The target is a response regulator receiver protein from Pseudomonas.

Target sequence: MDNRFPLKKLVVVIEDDAAIRMLVEDMMTDFFSRCVAFPTADEGLQYLASVQGVCDLVIADYGVPGALTGADLLKEVKQRWPGVPSILTSGYASEVIEIPPHVLYLQKPWSMEALSQAVRQVSFNPL

Starting binder sequence: DDDDEELERMIRRLFEELLSYYRRKLAEADDDSEEGRRVRRKYEEAQFFYLQFQEYFRRKRRRRRRRRQ

This is the structural model for those sequences.
Amino acid sequence: MDNRFPLKKLVVVIEDDAAIRMLVEDMMTDFFSRCVAFPTADEGLQYLASVQGVCDLVIADYGVPGALTGADLLKEVKQRWPGVPSILTSGYASEVIEIPPHVLYLQKPWSMEALSQAVRQVSFNPL
Amino acid sequence: DDDDEELERMIRRLFEELLSYYRRKLAEADDDSEEGRRVRRKYEEAQFFYLQFQEYFRRKRRRRRRRRQ
């Protein structure tokens, strides 16, 4: 049985590691027709503002370079564009973080299956 | 597919660079320090993602083969 389903339009990914970023970008082609990825949350926010928050999912790693953490970005997304679903990822050794309400948390390292399941949960089967 | 094989090679090279980077940092770190423990966790994280990358492209090839059949 073909397990493809209709694609959403756009996902924004924040991940500073080039290998993980490119892997995630390719994985996202199973779910979204377009993926835009940035190594910093600052660039991610600038992009989201430029498209006025028209986005089907934001996936942000917590610990990225720049002024904003991934959590800072997702707090801003929730405030400005509350209908945009979000996934926050963070490593095991990360400091205590405040996870915004209605943001799915995915602890690194995540399996391919775990990321795919999280994407389906927040963008394709909302609460 | 030549495009999928090229993408896989690019990502493999990036993972090999990432693993090499953390191996060097681990060799420089004091194993008993917080920095040493953090570097070790990052190295193990990179190893896990490398395995996920390998499995991802194996499954992608299998899915394409099944659709053709």
């Amino acid at each position: 049985m073909d397990n493809r389903f209709p694609l959403k339009k756009l996902v924004v990914v924040i991940e500073d590691d080039a290998a993980i970023r490119m892997l995630v970008e390719d994985m996202m082609t199973d779910f979204f027709s377009r993926c835009v990825a940035f190594p910093t949350a600052d660039e991610g926010l600038q992009y989201l503002a430029s498209v006025q928050g028209v986005c089907d999912l934001v996936i942000a790693d917590y610990g990225v370079p720049g002024a904003l953490t991934g959590a800072d970005l997702l707090k801003e997304v929730k405030q400005r564009w509350p209908g945009v679903p979000s996934i926050l990822t963070s490593g095991y050794a990360s400091e205590v973080i405040e996870i915004p309400p209605h943001v799915l948390y995915l602890q690194k390292p995540w399996s391919m299956e775990a990321l795919s399941q999280a994407v389906r949960q927040v963008s394709f089967n909302p609460l | 597919d030549d495009d999928d094989e090229e993408l896989e090679r690019m990502i493999r090279r990036l993972f090999e660079e990432l693993l090499s980077y953390y191996r060097r940092k681990l060799a420089e770190a004091d194993d008993d320090s917080e920095e040493g423990r953090r570097v070790r966790r990052k190295y193990e994280e990179a190893q896990f993602f490398y395995l996920q990358f390998q499995e991802y492209f194996r499954r992608k090839r299998r899915r394409r083969r099944r659709r053709r059949q």

All structures and binding effects described here are computed predictions, not laboratory measurements.

## Variant 1: E45→M

The edit E45→M, in the binder's second helix, is disfavored by the calculation. In the starting design, E45 lies against target K108 and forms a salt bridge with it. Methionine cannot supply that charge pairing, which may matter in this background, although the variant has no reliably modelled binding arrangement to confirm it. The starting design remains the current lead.

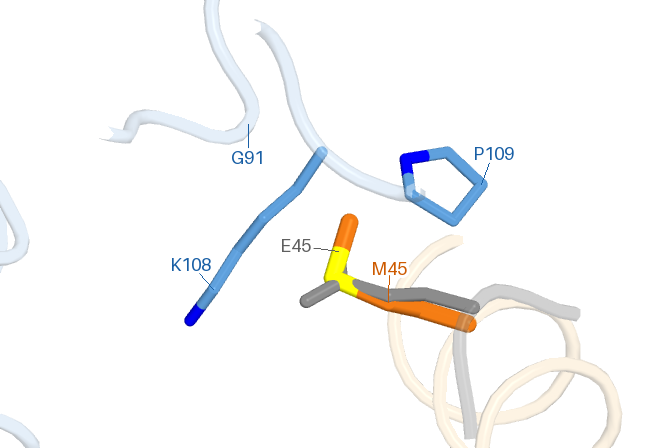
E45→M near target G91, K108 and P109, with the old side chain in gray, the new one in orange and target residues in blue. These views use one predicted model apiece and draw its polar contacts as dashes; a bond that most other predictions lack is treated as absent in the text.

## Variant 2: R59→E

Reversing a second-helix charge with R59→E is predicted to be harmless. Binder R59 rests on target M112 and pairs with target E113. The glutamate makes no lasting contact, and binder E55 also loses touch with M112. These interactions appear dispensable, but with nothing gained, the edit is not kept.

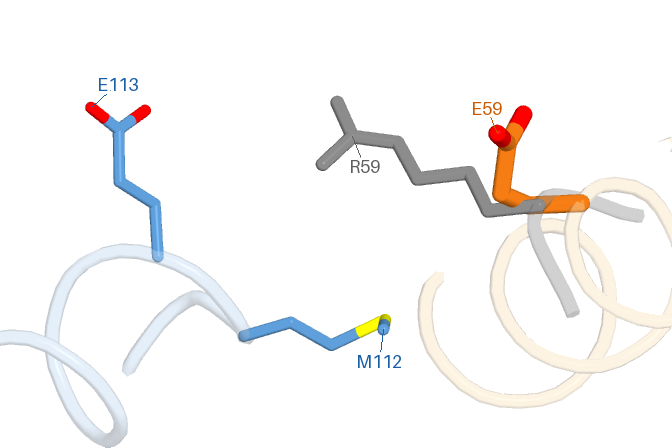
R59→E beside target M112 and E113.

## Variant 3: L7→A, F15→I and L18→I

The predicted effect of combining L7→A, F15→I and L18→I is negative. In the current lead, these first-helix residues cover target D26, A19 and I20, and D17, respectively. Shortening or reshaping them could loosen the fit, but the variant cannot be placed on the target with confidence, and no single edit can be blamed.

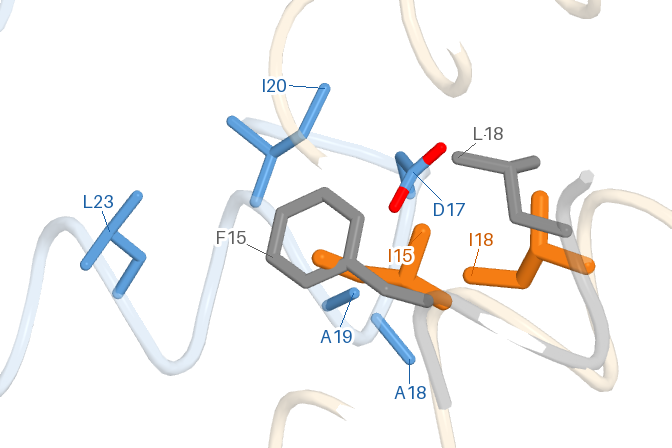
F15→I and L18→I with target D17, A18, A19, I20 and L23.

## Variant 4: R68→A

R68→A, at the end of the second helix, is favored by the calculation. Neither residue makes a persistent contact with the target, so the interface does not explain the gain. Removing a charge from the binder's arginine-rich tail might ease repulsion within the helix. This variant becomes the current lead.

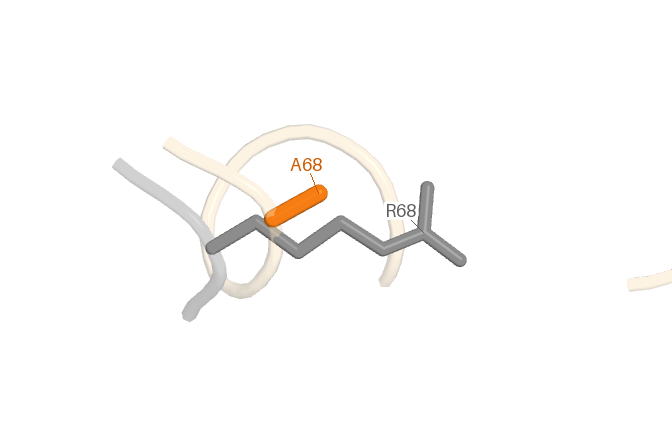
R68→A, with no target residue close enough to be shown.

## Variant 5: Y56→H

Y56→H is predicted to be harmful. The tyrosine, on the binder's second helix, lies across target L23, D26, M27 and M112, hydrogen bonding to D26 and to the backbone at D26 and M27. With the smaller, more polar histidine, the binder adopts a different placement in which residue 56 has no stable contact. In this background, the larger ring seems to help hold the binder in position.

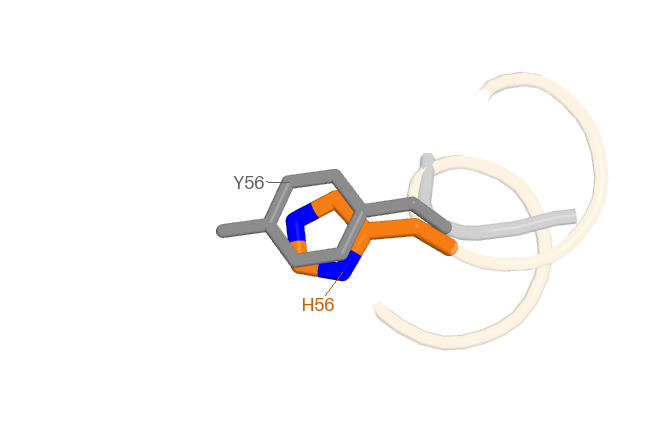
Y56→H, with the old binder superimposed on the new pose and no target residue near enough to be shown.

## Variant 6: M10→L, F49→A and K60→H

Together, M10→L, F49→A and K60→H are strongly disfavored by the calculation. In the current lead, binder M10 only grazes target M22, binder F49 nestles among target I20, K108, P109 and W110, and binder K60 forms a salt bridge with target D26. No dependable arrangement emerges for the variant. Losing the phenyl ring and the charge pair are both plausible causes, but they are not separated here.

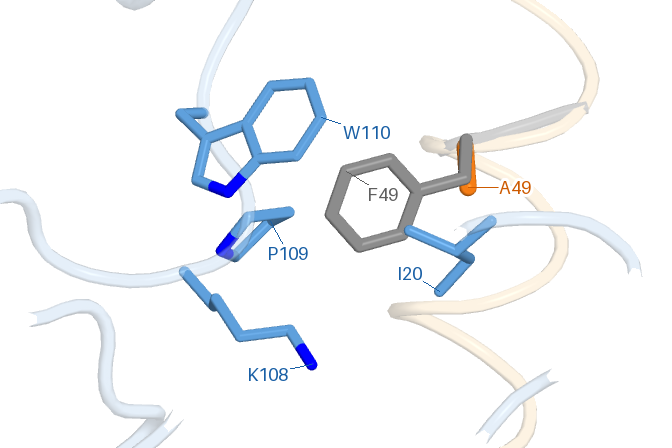
F49→A among target I20, K108, P109 and W110, with the variant superimposed on the earlier design's pose.

## Variant 7: Q52→R

For Q52→R, in the second helix, the predicted effect is negative. The glutamine sits against target S111 and hydrogen bonds to the backbone of target M112, whereas arginine merely brushes M112. Binder F49 also slips off target K108 and P109, and binder E55 off M112. New links from binder R41 to target Y92 and from binder K42 to target D17 apparently do not compensate.

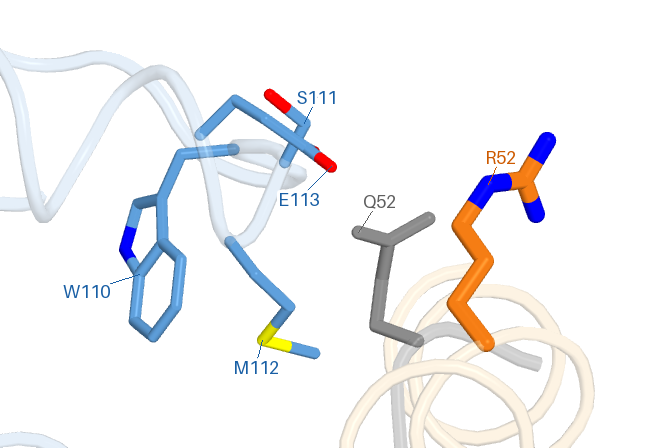
Q52→R near target W110, S111, M112 and E113.

## Variant 8: Q52→Y

Q52→Y is predicted to be very harmful. The model finds no convincing placement for this variant, so its contacts are unknown. A rigid, bulky ring is probably a poor substitute for the flexible amide that reaches the backbone of target M112.

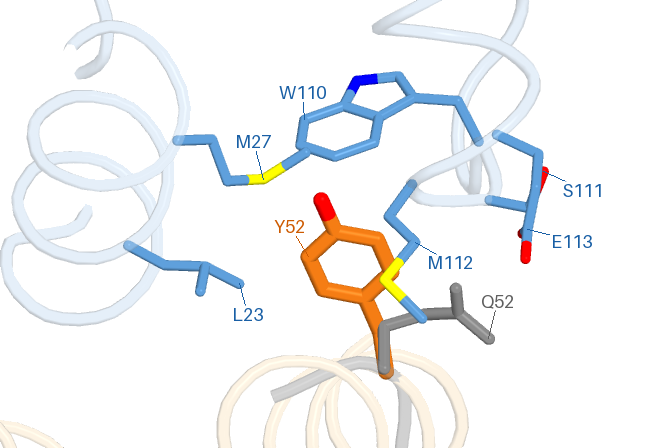
Q52→Y near target L23, M27 and W110 through E113, with the variant superimposed on the earlier design's pose.

## Variant 9: R38→E

The predicted effect of R38→E is positive. The arginine, in the binder's second helix, has no consistent partner on the target, while the glutamate hydrogen bonds to target Y92. A carboxylate is a good acceptor for a tyrosine hydroxyl, so this bond may contribute, even though binder K42 now sits near the like charge of target K108. The variant becomes the current lead, carrying R68→A and R38→E.

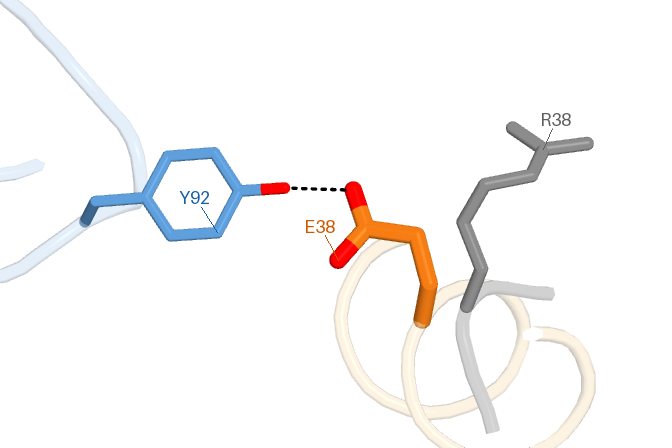
R38→E beside target Y92.

## Variant 10: F49→H

The calculation strongly disfavors F49→H. Binder F49 fits between target I20 and the loop formed by K108, P109 and W110. The histidine instead meets target M22, with the whole binder repositioned. A polar ring seems unable to replace phenylalanine in this largely nonpolar niche.

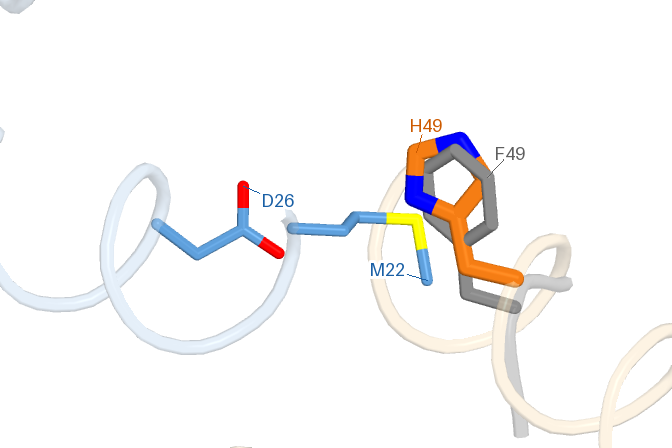
F49→H with target M22 and D26, with the old binder superimposed on the new pose.

## Variant 11: F53→L

F53→L, in the second helix, is predicted to be harmful. Both side chains touch target L23, but the surrounding contacts shift. Binder L7, I11 and L14 gain contacts with target M22 or L23, while binder L14, F49 and Q52 lose those with target A18, K108 and S111, respectively. The bulk of phenylalanine may keep both helices properly seated.

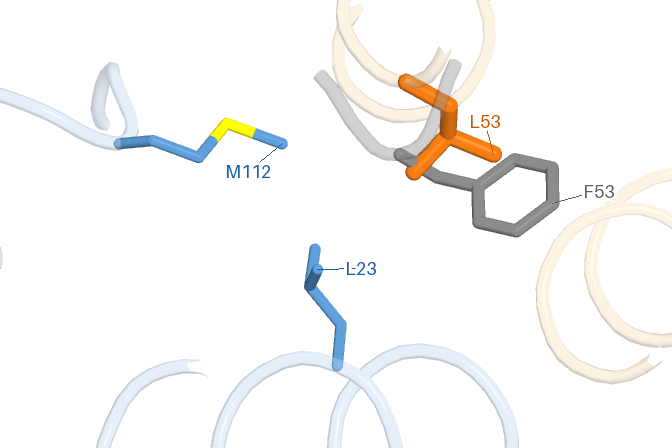
F53→L near target L23 and M112.

## Variant 12: K60→E

The charge reversal K60→E has a large negative predicted effect. The binder's lysine forms a salt bridge with target D26, whereas the glutamate sits near the like charge of target D30. Binder F53 also leaves target L23. Exchanging attraction for repulsion beside this acidic stretch of target helix is the likely cause.

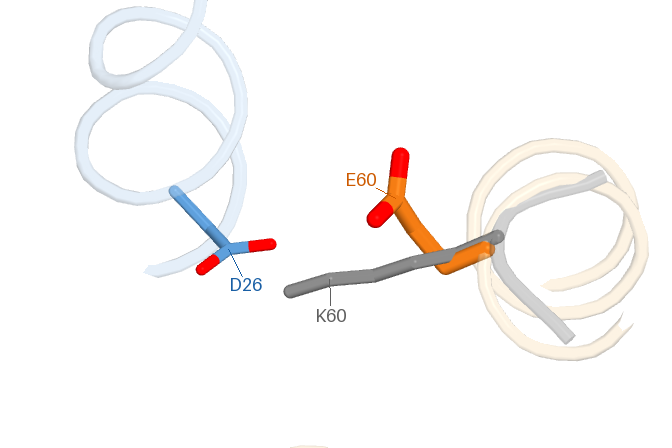
K60→E beside target D26.

## Variant 13: F49→H, L51→E and Q52→T

The combination of F49→H, L51→E and Q52→T is heavily disfavored by the calculation. The binder shifts, and H49 again meets target M22 in place of the I20 niche. Threonine keeps none of the glutamine's contacts with target S111 and M112, and binder position 51 has no regular contact before or after. F49→H alone is enough for a large loss, so the other edits cannot be judged.

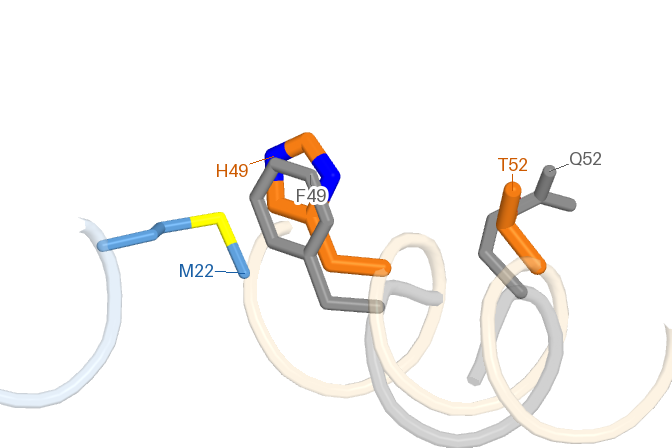
F49→H and Q52→T with target M22, with the old binder superimposed on the new pose.

## Variant 14: F48→G, F49→H and Y56→H

Making F48→G, F49→H and Y56→H together is predicted to be severely harmful. In the current lead, binder F48 covers target P109, W110 and S111. The variant sits differently, with G48 and H56 disengaged and H49 touching target M22 and hydrogen bonding to target D26. Glycine removes a broad packing surface and can weaken a helix, but its share of the loss is unknown.

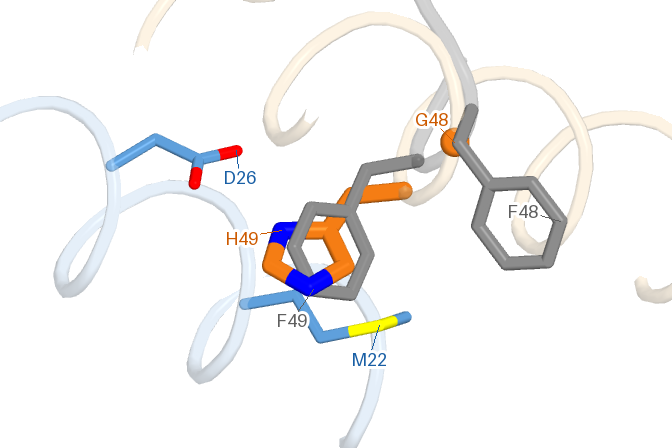
F49→H and F48→G with target M22 and D26, with the old binder superimposed on the new pose.

## Variant 15: M10→E, L18→Q and Y56→H

The set M10→E, L18→Q and Y56→H is predicted to be helpful. Binder E10 touches target M22 as methionine did, and binder Q18 hydrogen bonds to target D17, a more natural match for an aspartate than leucine. Unlike in variant 5, H56 stays against target L23, M27 and M112 and hydrogen bonds to D26, though without tyrosine's bond to the backbone. Histidine can therefore serve here in a suitable background.

Elsewhere, binder E38 loses its bond to target Y92, and binder E45 its salt bridge to target K108, while binder K42 no longer crowds that lysine's charge. No edit can be credited alone, and all three join the current lead.

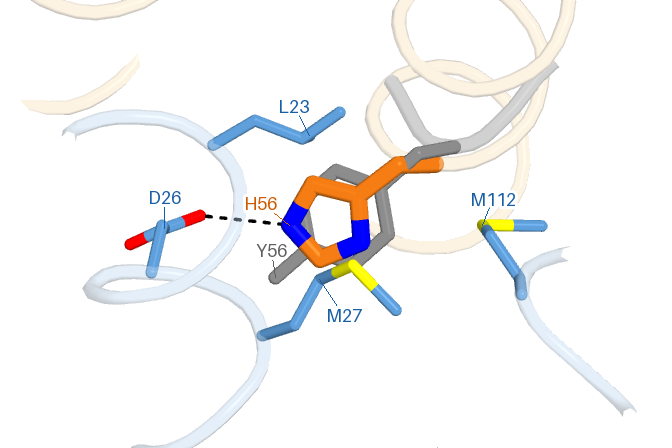
Y56→H among target L23, D26, M27 and M112.

## Variant 16: F49→H

In this background, the predicted effect of F49→H is again strongly negative. The histidine gives up target I20 and the K108–W110 loop for contact with target M22 and a hydrogen bond to target D26, and binder E55 loses target M112. The new polar bond seems a poor trade for the phenyl ring's packing.

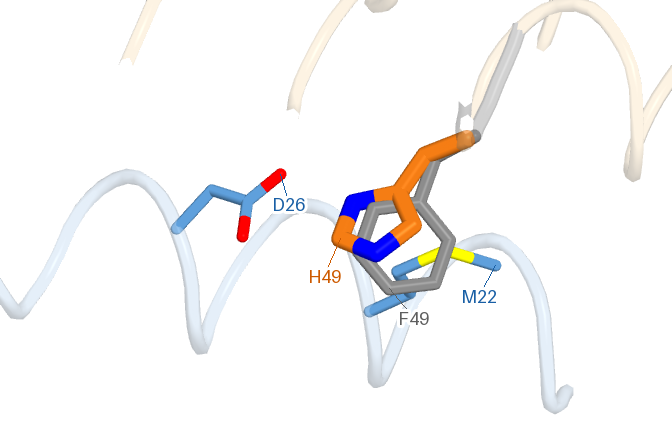
F49→H with target M22 and D26, the old binder being superimposed on the new pose.

## Variant 17: E45→M

This time, E45→M is predicted to be harmless. In the current lead, E45 touches target K108 without a salt bridge, and methionine keeps that contact while also reaching target P109. Having no charge pair to lose may explain the contrast with variant 1. The edit brings no gain and is not kept.

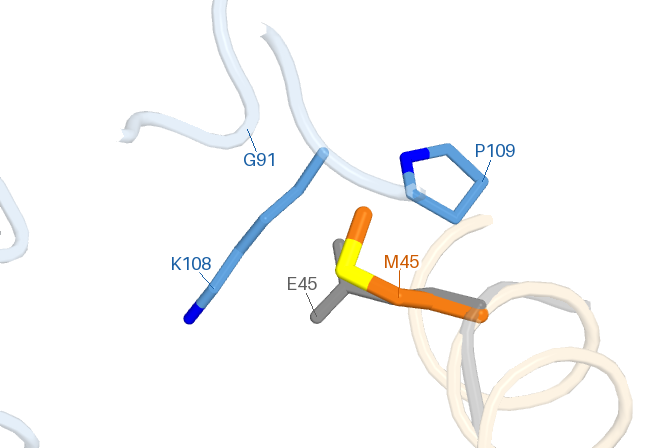
E45→M near target G91, K108 and P109.

## Variant 18: E6→I

E6→I, early in the first helix, is neutral in the calculation. Neither side chain engages the target steadily, which fits the lack of effect, and the current lead is unchanged.

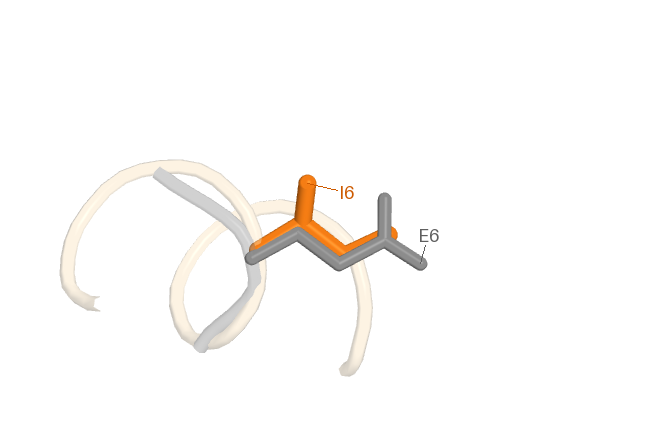
E6→I, with no target residue within range of the view.

## The final design

Variant 15 is the best design overall, with a confidently modelled interface and a large predicted improvement over the start. It carries M10→E, L18→Q, R38→E, Y56→H and R68→A.

Final binder sequence: DDDDEELEREIRRLFEEQLSYYRRKLAEADDDSEEGREVRRKYEEAQFFYLQFQEHFRRKRRRRRRRAQ

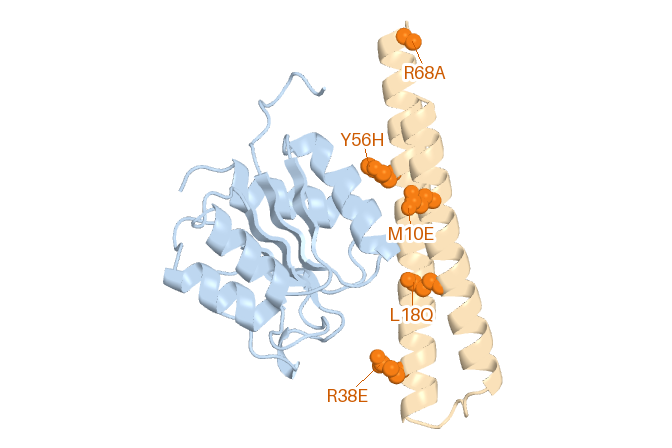
The final complex, with the target in pale blue, the binder in pale orange and side chains that differ from the start as orange spheres.

## What the target wants from a binder

The predictions favor a nonpolar core centered on binder F49, set between target I20 and the K108–W110 loop, with binder F53 on target L23. Binder F48 extends this core along the loop, and binder L7, I11, L14 and F15 cover the target helix from A18 to D26, though none of these is tested alone.

Around the core, the predictions favor glutamine at binder position 52 to reach the backbone of target M112, and lysine at 60 to pair with target D26. Position 56 suits a ring that both packs and hydrogen bonds, either tyrosine or, in the final background, histidine. Glutamate at 10 and glutamine at 18 are favored as part of that same combination. Replacing arginine with glutamate at 38 and alanine at 68 also helps, although neither has a stable target contact in the final model. Binder positions 6 and 59 tolerate the edits tried, as does 45 when its salt bridge is absent.

The edits to avoid, by these predictions, are histidine at 49, leucine at 53, arginine or tyrosine at 52, and a negative charge at 60, facing target D26 and D30.